Nanobody variants against a halobacterial zinc ribbon protein

The target is a TFIIB-type zinc ribbon-containing protein from Halobacteria.

Target sequence: MRIRGERECSDCGQRWSYYETGSVSCPACGSLRSTGVGEREQHTADPIELDLTRARELAGEDRWEEAIDEAVERCGEYVRRQGFVRGGELLAFNDTYLAAAELRAVARASERRPGIGLGSGATGVGVGPEAGSGTETKTGSSIGADDAEEIYLLALLRGADIGERPSTDVVPAIDAVRAARALAYASAVREYRREASAYLDDHPDPTATTVLGSIAEHTKRVQALDGNADVGTVETLVAATKDVGRAIRENEEGALATARDRLDRLSVL

Starting nanobody, numbered sequentially along the chain: QLQLVESGGGLVQAGGSMRLSCAASRNIEFSKVDWHRQAPGKQRELVAKINLFATDYADSVKGRFTISRDNTKNTVYLQMNSLKVEDTAVYYCAAESMMSSTDYWGQGTQVTVSS

Backbone model:
Amino acid sequence: MRIRGERECSDCGQRWSYYETGSVSCPACGSLRSTGVGEREQHTADPIELDLTRARELAGEDRWEEAIDEAVERCGEYVRRQGFVRGGELLAFNDTYLAAAELRAVARASERRPGIGLGSGATGVGVGPEAGSGTETKTGSSIGADDAEEIYLLALLRGADIGERPSTDVVPAIDAVRAARALAYASAVREYRREASAYLDDHPDPTATTVLGSIAEHTKRVQALDGNADVGTVETLVAATKDVGRAIRENEEGALATARDRLDRLSVL
Amino acid sequence: QLQLVESGGGLVQAGGSMRLSCAASRNIEFSKVDWHRQAPGKQRELVAKINLFATDYADSVKGRFTISRDNTKNTVYLQMNSLKVEDTAVYYCAAESMMSSTDYWGQGTQVTVSS
């Protein structure tokens, strides 16, 4: 969408940027009458922040199911509204977007699995064994042994809003979780690639267009396999997308070559 | 198996301070860890709890006790200040998953507060 996001109030003359604020009203006088003061630019990025404070508060109160529901809702809203072009400028493919997409997808996949109390684990939990605690030697299931999904979701909840993605070596070895992660990242790559391609309509770059085409092919493959792709393949696709985004934003041909090399390695598989 | 070992208990005069430790056999950064206590002839009660995001305390110890965690040592602490005779109990640490109903408990450490 192309708009004149630089505004001037018709009533008081105040200037502001719709690209940065998302506001149609004058910040000085509240008037809804304004004019565009410049060129029309591509704009898809709302000024939205990912806010997980309430989800973390709920988790801290041992209200785990409510915490996850809140996090899923905030991440979903962020992913739906966060675009990648602001006032004619292509934004970076950032880790906050990726972490939000992943948290939502992994949380949903974990809720659907049999024998996992992900949505109910924090509520109604007893305080511990009655009277036997002084001599208690009985234990149930191990916290560390069956909690890889919980640990992973907690790590995402702690850091997604600042772009902290967990290391690939701690991704749970659970097919449903890995598939959900892969599909979330493939969808994120597809969205960034689509907006980057639209950006290139105004900023022709045939080499970048070719690399984005290759990214699209690999993304479709991950989706056709229902996310049955190894973690390394998915991370390579994400890294290539970041490289092409940087190349376009910074006119850096070395980054395009790097992205192409990454994608060529995936094609051999 | 997760193992929990409490230490740091003993005899202390009223008004004194003491720090209990709960050492875990593996990483418990993402676990919910509680301190409970049981006085003679009384039911076990929650004293303090910590998870990744928050701490909470029983009303009887608020402002006097502080729960904390050192992830590099896989250890949870209970700092007890302004101790009262009523704090005399066996203190237990427990760890549990936020997703499961299964608990691990230590064997307990005796705290005795003399007047």

The structures and binding effects described here all come from computational prediction, not from measurement.

What does K49R do in the nanobody's CDR2 loop, where Lys49 forms a salt bridge with target Asp62?

Result: The replacement is predicted to diminish binding, so the starting design remains the baseline. Arg49 keeps the bridge, but the nanobody shifts. Its Asn51 loses hydrogen bonds to target Ala59 and Asp62, and its Ser97 loses one to target Glu150. The bulkier arginine may preserve the charge pairing at its neighbors' expense.

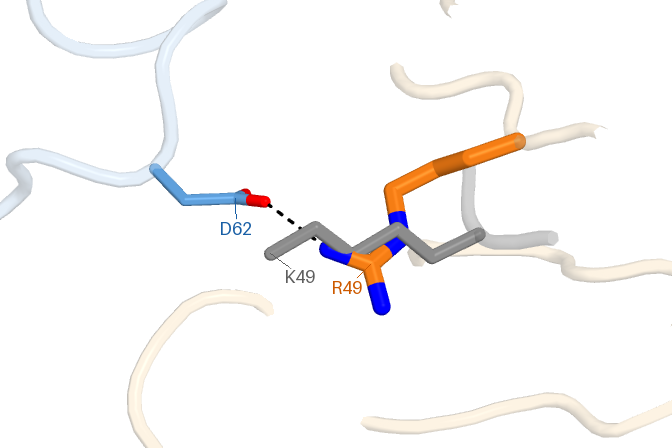
K49R beside target Asp62, with the old side chain in gray, the new one in orange and the target in blue. Here and below, any dashes link polar atoms that lie close in one sampled model; the text goes by what most predictions agree on, which may be fewer bonds.

How does T102G fare in CDR3, where Thr102 has no lasting contact with the target?

Result: It is predicted to be tolerated, with too little change to be kept. Gly102 also stays clear of the target, although the pose moves and binder Met98 leaves target Trp64. The threonine side chain appears dispensable.

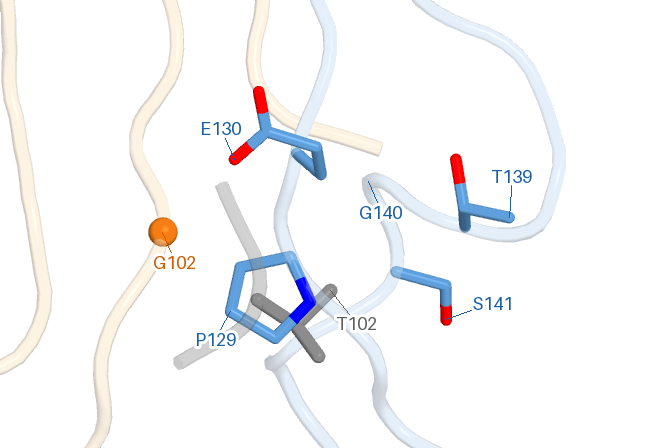
T102G with target Pro129, Glu130 and Thr139 to Ser141.

What follows from Y104L, at a CDR3 tyrosine that rests against Ile143 in a target loop?

Result: Predicted binding is about the same, and the baseline stands. Leu104 only grazes target Glu136 and Thr137, and binder Met98 again slips off target Trp64. The tyrosine's contact probably contributes little.

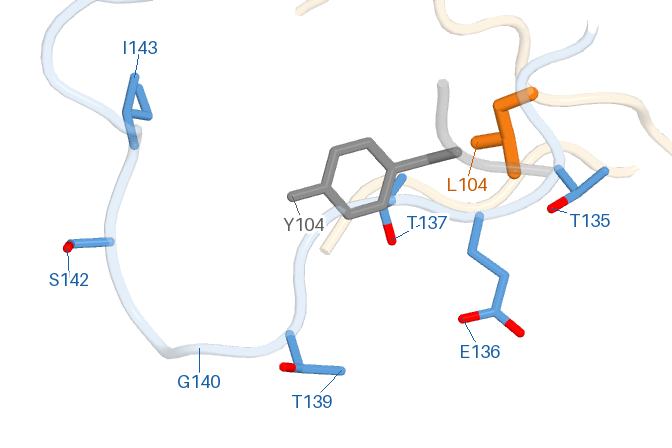
Y104L near target Glu136, Thr137 and Ile143.

What if Y104L is paired with S31G in CDR1? Tyr104 touches target Ile143, while Ser31 has no regular partner on the target.

Result: The pair is predicted to be severely damaging, and no reliable binding pose emerges. Since Y104L alone is tolerated, suspicion falls on S31G or the combination. Glycine may loosen CDR1 next to the binder's Phe30.

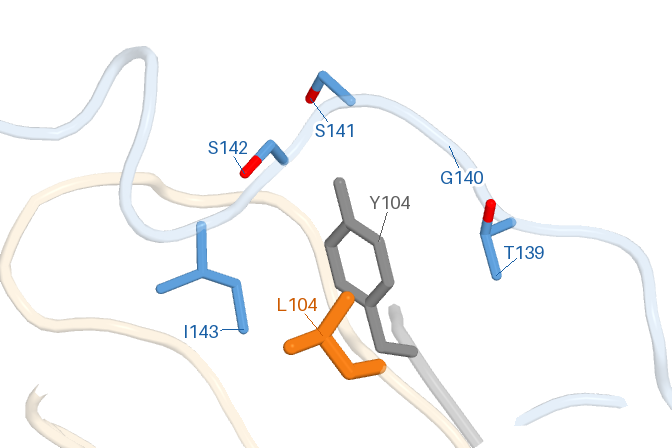
Y104L near target Thr139 to Ile143, with the variant overlaid on the baseline pose.

What does F30L do? In CDR1, Phe30 lies against the target's helical residues Ile151, Leu154, Ala155 and Arg158.

Result: The predicted loss is large, and the nanobody cannot be placed with confidence. Leucine is still hydrophobic, so this patch probably needs the breadth and shape of the aromatic ring.

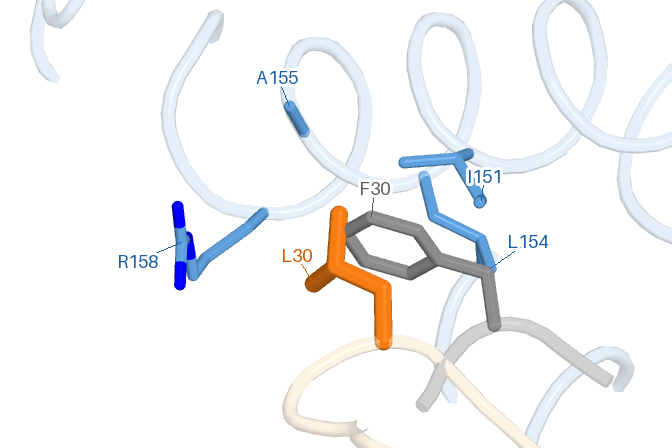
F30L among target Ile151, Leu154, Ala155 and Arg158.

How does the complex respond to D103A, which removes a CDR3 aspartate with no persistent target contact?

Result: The replacement is predicted to be advantageous, and this variant becomes the baseline. The pose shifts, but Ala103 finds no steady partner either, so direct contacts do not explain the gain. Removing a negative charge may help near an acidic target surface, or the loop may settle differently.

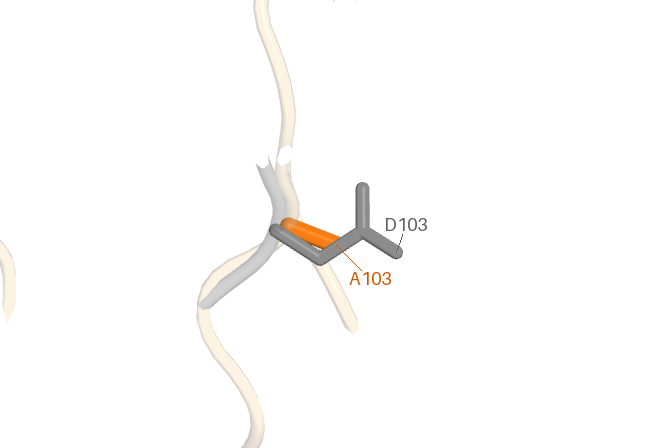
D103A, with the previous binder overlaid on the new pose and no target residue close enough to draw.

What happens with M99R in CDR3? Met99 leans on target Trp64 and Glu150, and its backbone hydrogen-bonds to that glutamate.

Result: M99R is predicted to boost binding and joins D103A in the baseline. Arg99 retains the Trp64 contact and the backbone bond, adding salt bridges to target Glu149 and Glu150 and a hydrogen bond to the backbone of target Asp146. As the pose adjusts, binder Arg26 pairs with target Asp147 and binder Tyr104 regains target Ile143. Arginine plausibly suits this site because its long stem can cover the tryptophan while its positive tip reaches the acids.

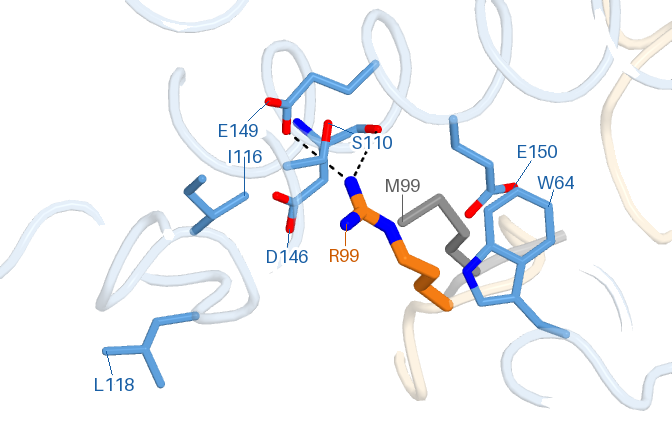
M99R with target Trp64, Asp146, Glu149 and Glu150.

What does R99P make of that same position, where arginine engages target Trp64, Asp146, Glu149 and Glu150?

Result: It is predicted to destabilize the complex greatly. Pro99 still touches Trp64 and Glu150, but the position's polar interactions vanish. Neighboring Met98 loses its Trp64 contact and its backbone bond to Glu150, and binder Arg26 loses its salt bridge. Proline lacks both a charge and a backbone NH, and its rigid ring probably distorts the loop too.

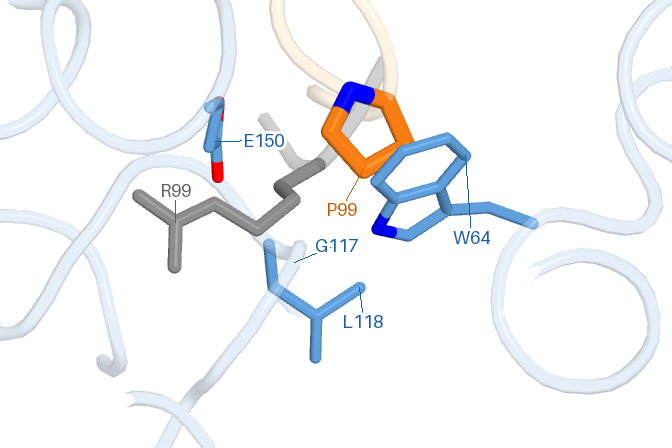
R99P near target Trp64 and Glu150, with the previous binder overlaid on the new pose.

How do F30Y and K32N work together in CDR1? Phe30 covers target Ile151, Leu154, Ala155 and Arg158, and Lys32 lies against target Asp62.

Result: Together they bring a large predicted loss. Tyr30 keeps the hydrophobic contacts but not Arg158. Asn32 hydrogen-bonds to Asp62, while binder Asn51 loses its own bond there and binder Tyr104 leaves target Ile143. The added hydroxyl may fit poorly, or Asn32 may compete with Asn51; this variant cannot separate the two.

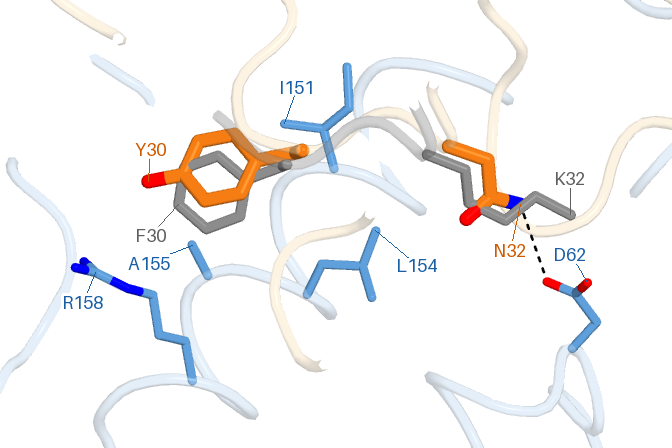
F30Y and K32N with target Asp62, Ile151, Leu154, Ala155 and Arg158.

What comes of F53R with T102Q? Phe53 in CDR2 nestles among target Arg56, Ala59, Leu154, Leu157 and Arg158, whereas Thr102 now just brushes target Lys138.

Result: The variant is predicted to diminish binding sharply and has no dependable pose. A likely cause is placing a positive charge in a hydrophobic site flanked by arginines, though T102Q may contribute.

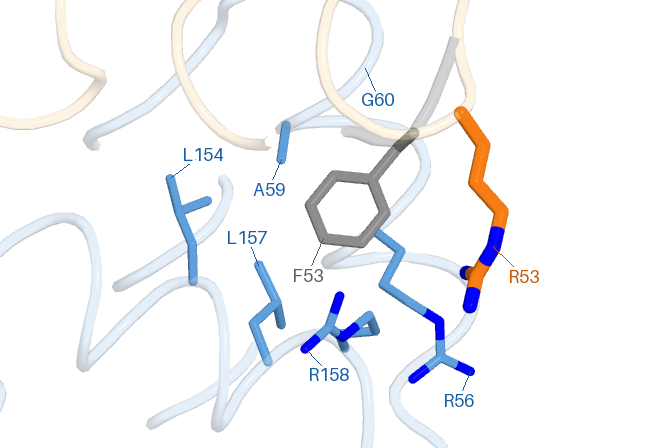
F53R overlaid on the baseline pose, among target Arg56, Ala59, Leu154, Leu157 and Arg158.

What about R99M with A103L? Arg99 spans target Trp64 and the nearby acids, and Ala103 makes only glancing contact with target Glu136.

Result: The combination is predicted to be highly damaging. Met99 touches target Trp64 and Glu150 without polar bonds, and Leu103 has no steady partner. Binder Ser97 gains a hydrogen bond to Glu150, but binder Met98 stops packing against both target residues. Undoing M99R probably explains part of the loss, and the larger leucine may add to it.

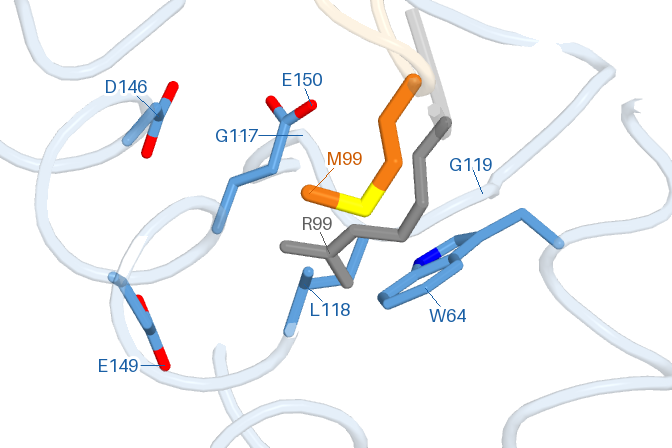
R99M with target Trp64, Asp146, Glu149 and Glu150.

What do E96G and T102G do to CDR3? Glu96 has no consistent target contact, and Thr102 only skims target Lys138.

Result: The pair is predicted to stabilize the complex, and both replacements enter the baseline. Gly96 lightly touches target Ile143, and Gly102 has no lasting contact. In the shifted pose, binder Arg26 loses its bridge to target Asp147, so contacts offer little explanation. Less negative charge or a more flexible loop may help. T102G alone is neutral in the starting design, which hints at E96G or the combination.

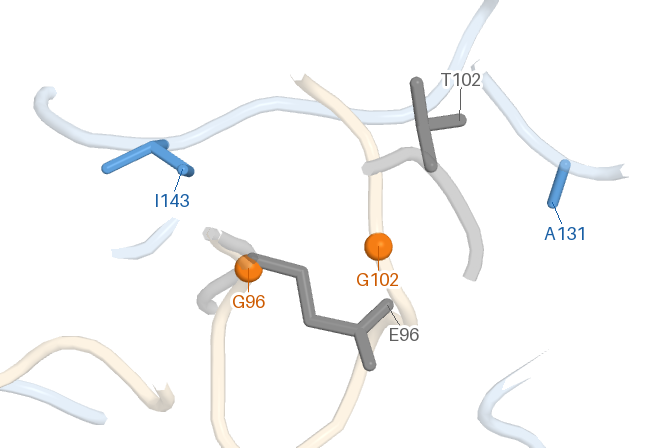
E96G and T102G near target Ala131 and Ile143, with the previous binder overlaid on the new pose.

How do N51Y and R99Y fare together? Asn51 in CDR2 hydrogen-bonds to target Asp62 and the backbone of Ala59 and Gly60. Arg99, now without its salt bridges, rests on target Trp64 and Glu150 and keeps its backbone bond.

Result: A large predicted loss follows, with no trustworthy pose. Tyrosine is probably too big to reproduce asparagine's close hydrogen bonds, but neither replacement is tested alone.

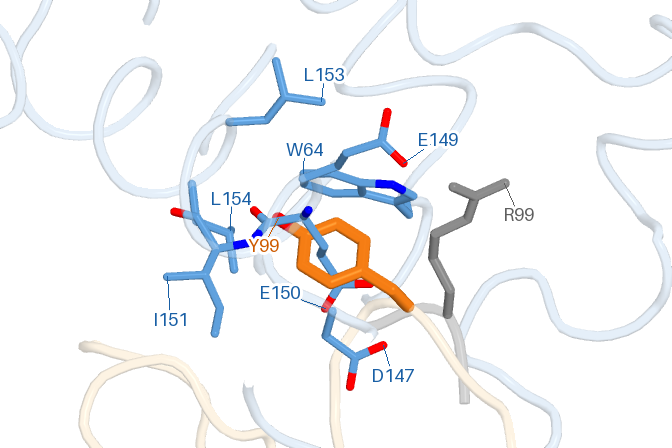
R99Y overlaid on the baseline pose, near target Trp64, Glu149 and Glu150.

What does S97R do in CDR3, where Ser97 is only just in reach of target Asp147 and Glu150?

Result: It is predicted to be tolerated without clear benefit, leaving the baseline unchanged. Arg97 lies against target Asp146 and Glu150 and forms a salt bridge with the latter, while binder Tyr104 shifts off target Ile143. The cost of rearranging may cancel the new bridge.

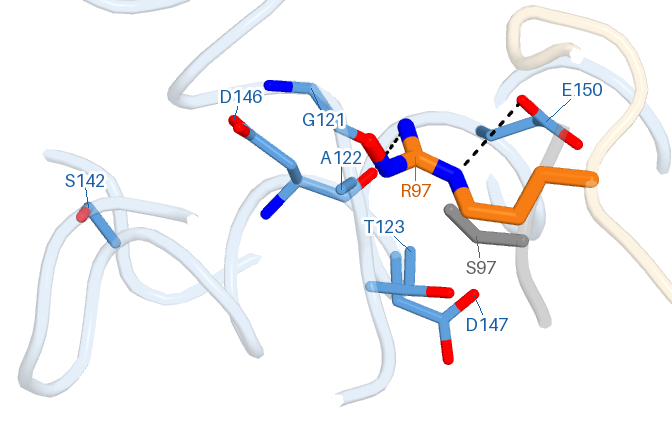
S97R with target Asp146, Asp147 and Glu150.

The best design overall carries E96G, M99R, T102G and D103A. It shows a large predicted gain over the start, and its interface is modelled with confidence.

Final sequence: QLQLVESGGGLVQAGGSMRLSCAASRNIEFSKVDWHRQAPGKQRELVAKINLFATDYADSVKGRFTISRDNTKNTVYLQMNSLKVEDTAVYYCAAGSMRSSGAYWGQGTQVTVSS

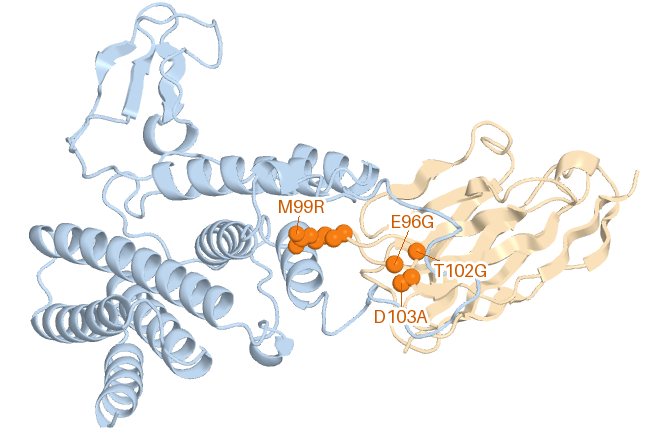
The final complex, with the target in pale blue, the binder in pale orange and the side chains changed from the start as orange spheres.

For this target, the predictions favor phenylalanines at binder positions 30 and 53, which join Leu52 on the helical surface around target Leu154 and Arg158, with binder Glu29 pairing with that arginine. Near target Asp62, they favor lysine at 49 and a compact hydrogen-bonding residue, asparagine, at 51. In CDR3, they favor the long side chains of Met98 and Arg99 against target Trp64, with backbones free to bond to target Glu150, and small uncharged residues at 96, 102 and 103.

The predictions disfavor leucine at 30, arginine at 49 and proline at 99. Paired replacements also cast doubt on tyrosine at 30, glycine at 31, bulk at 51 and positive charge at 53. An extra salt bridge does not ensure a predicted gain, and positions that hardly touch the target can still matter.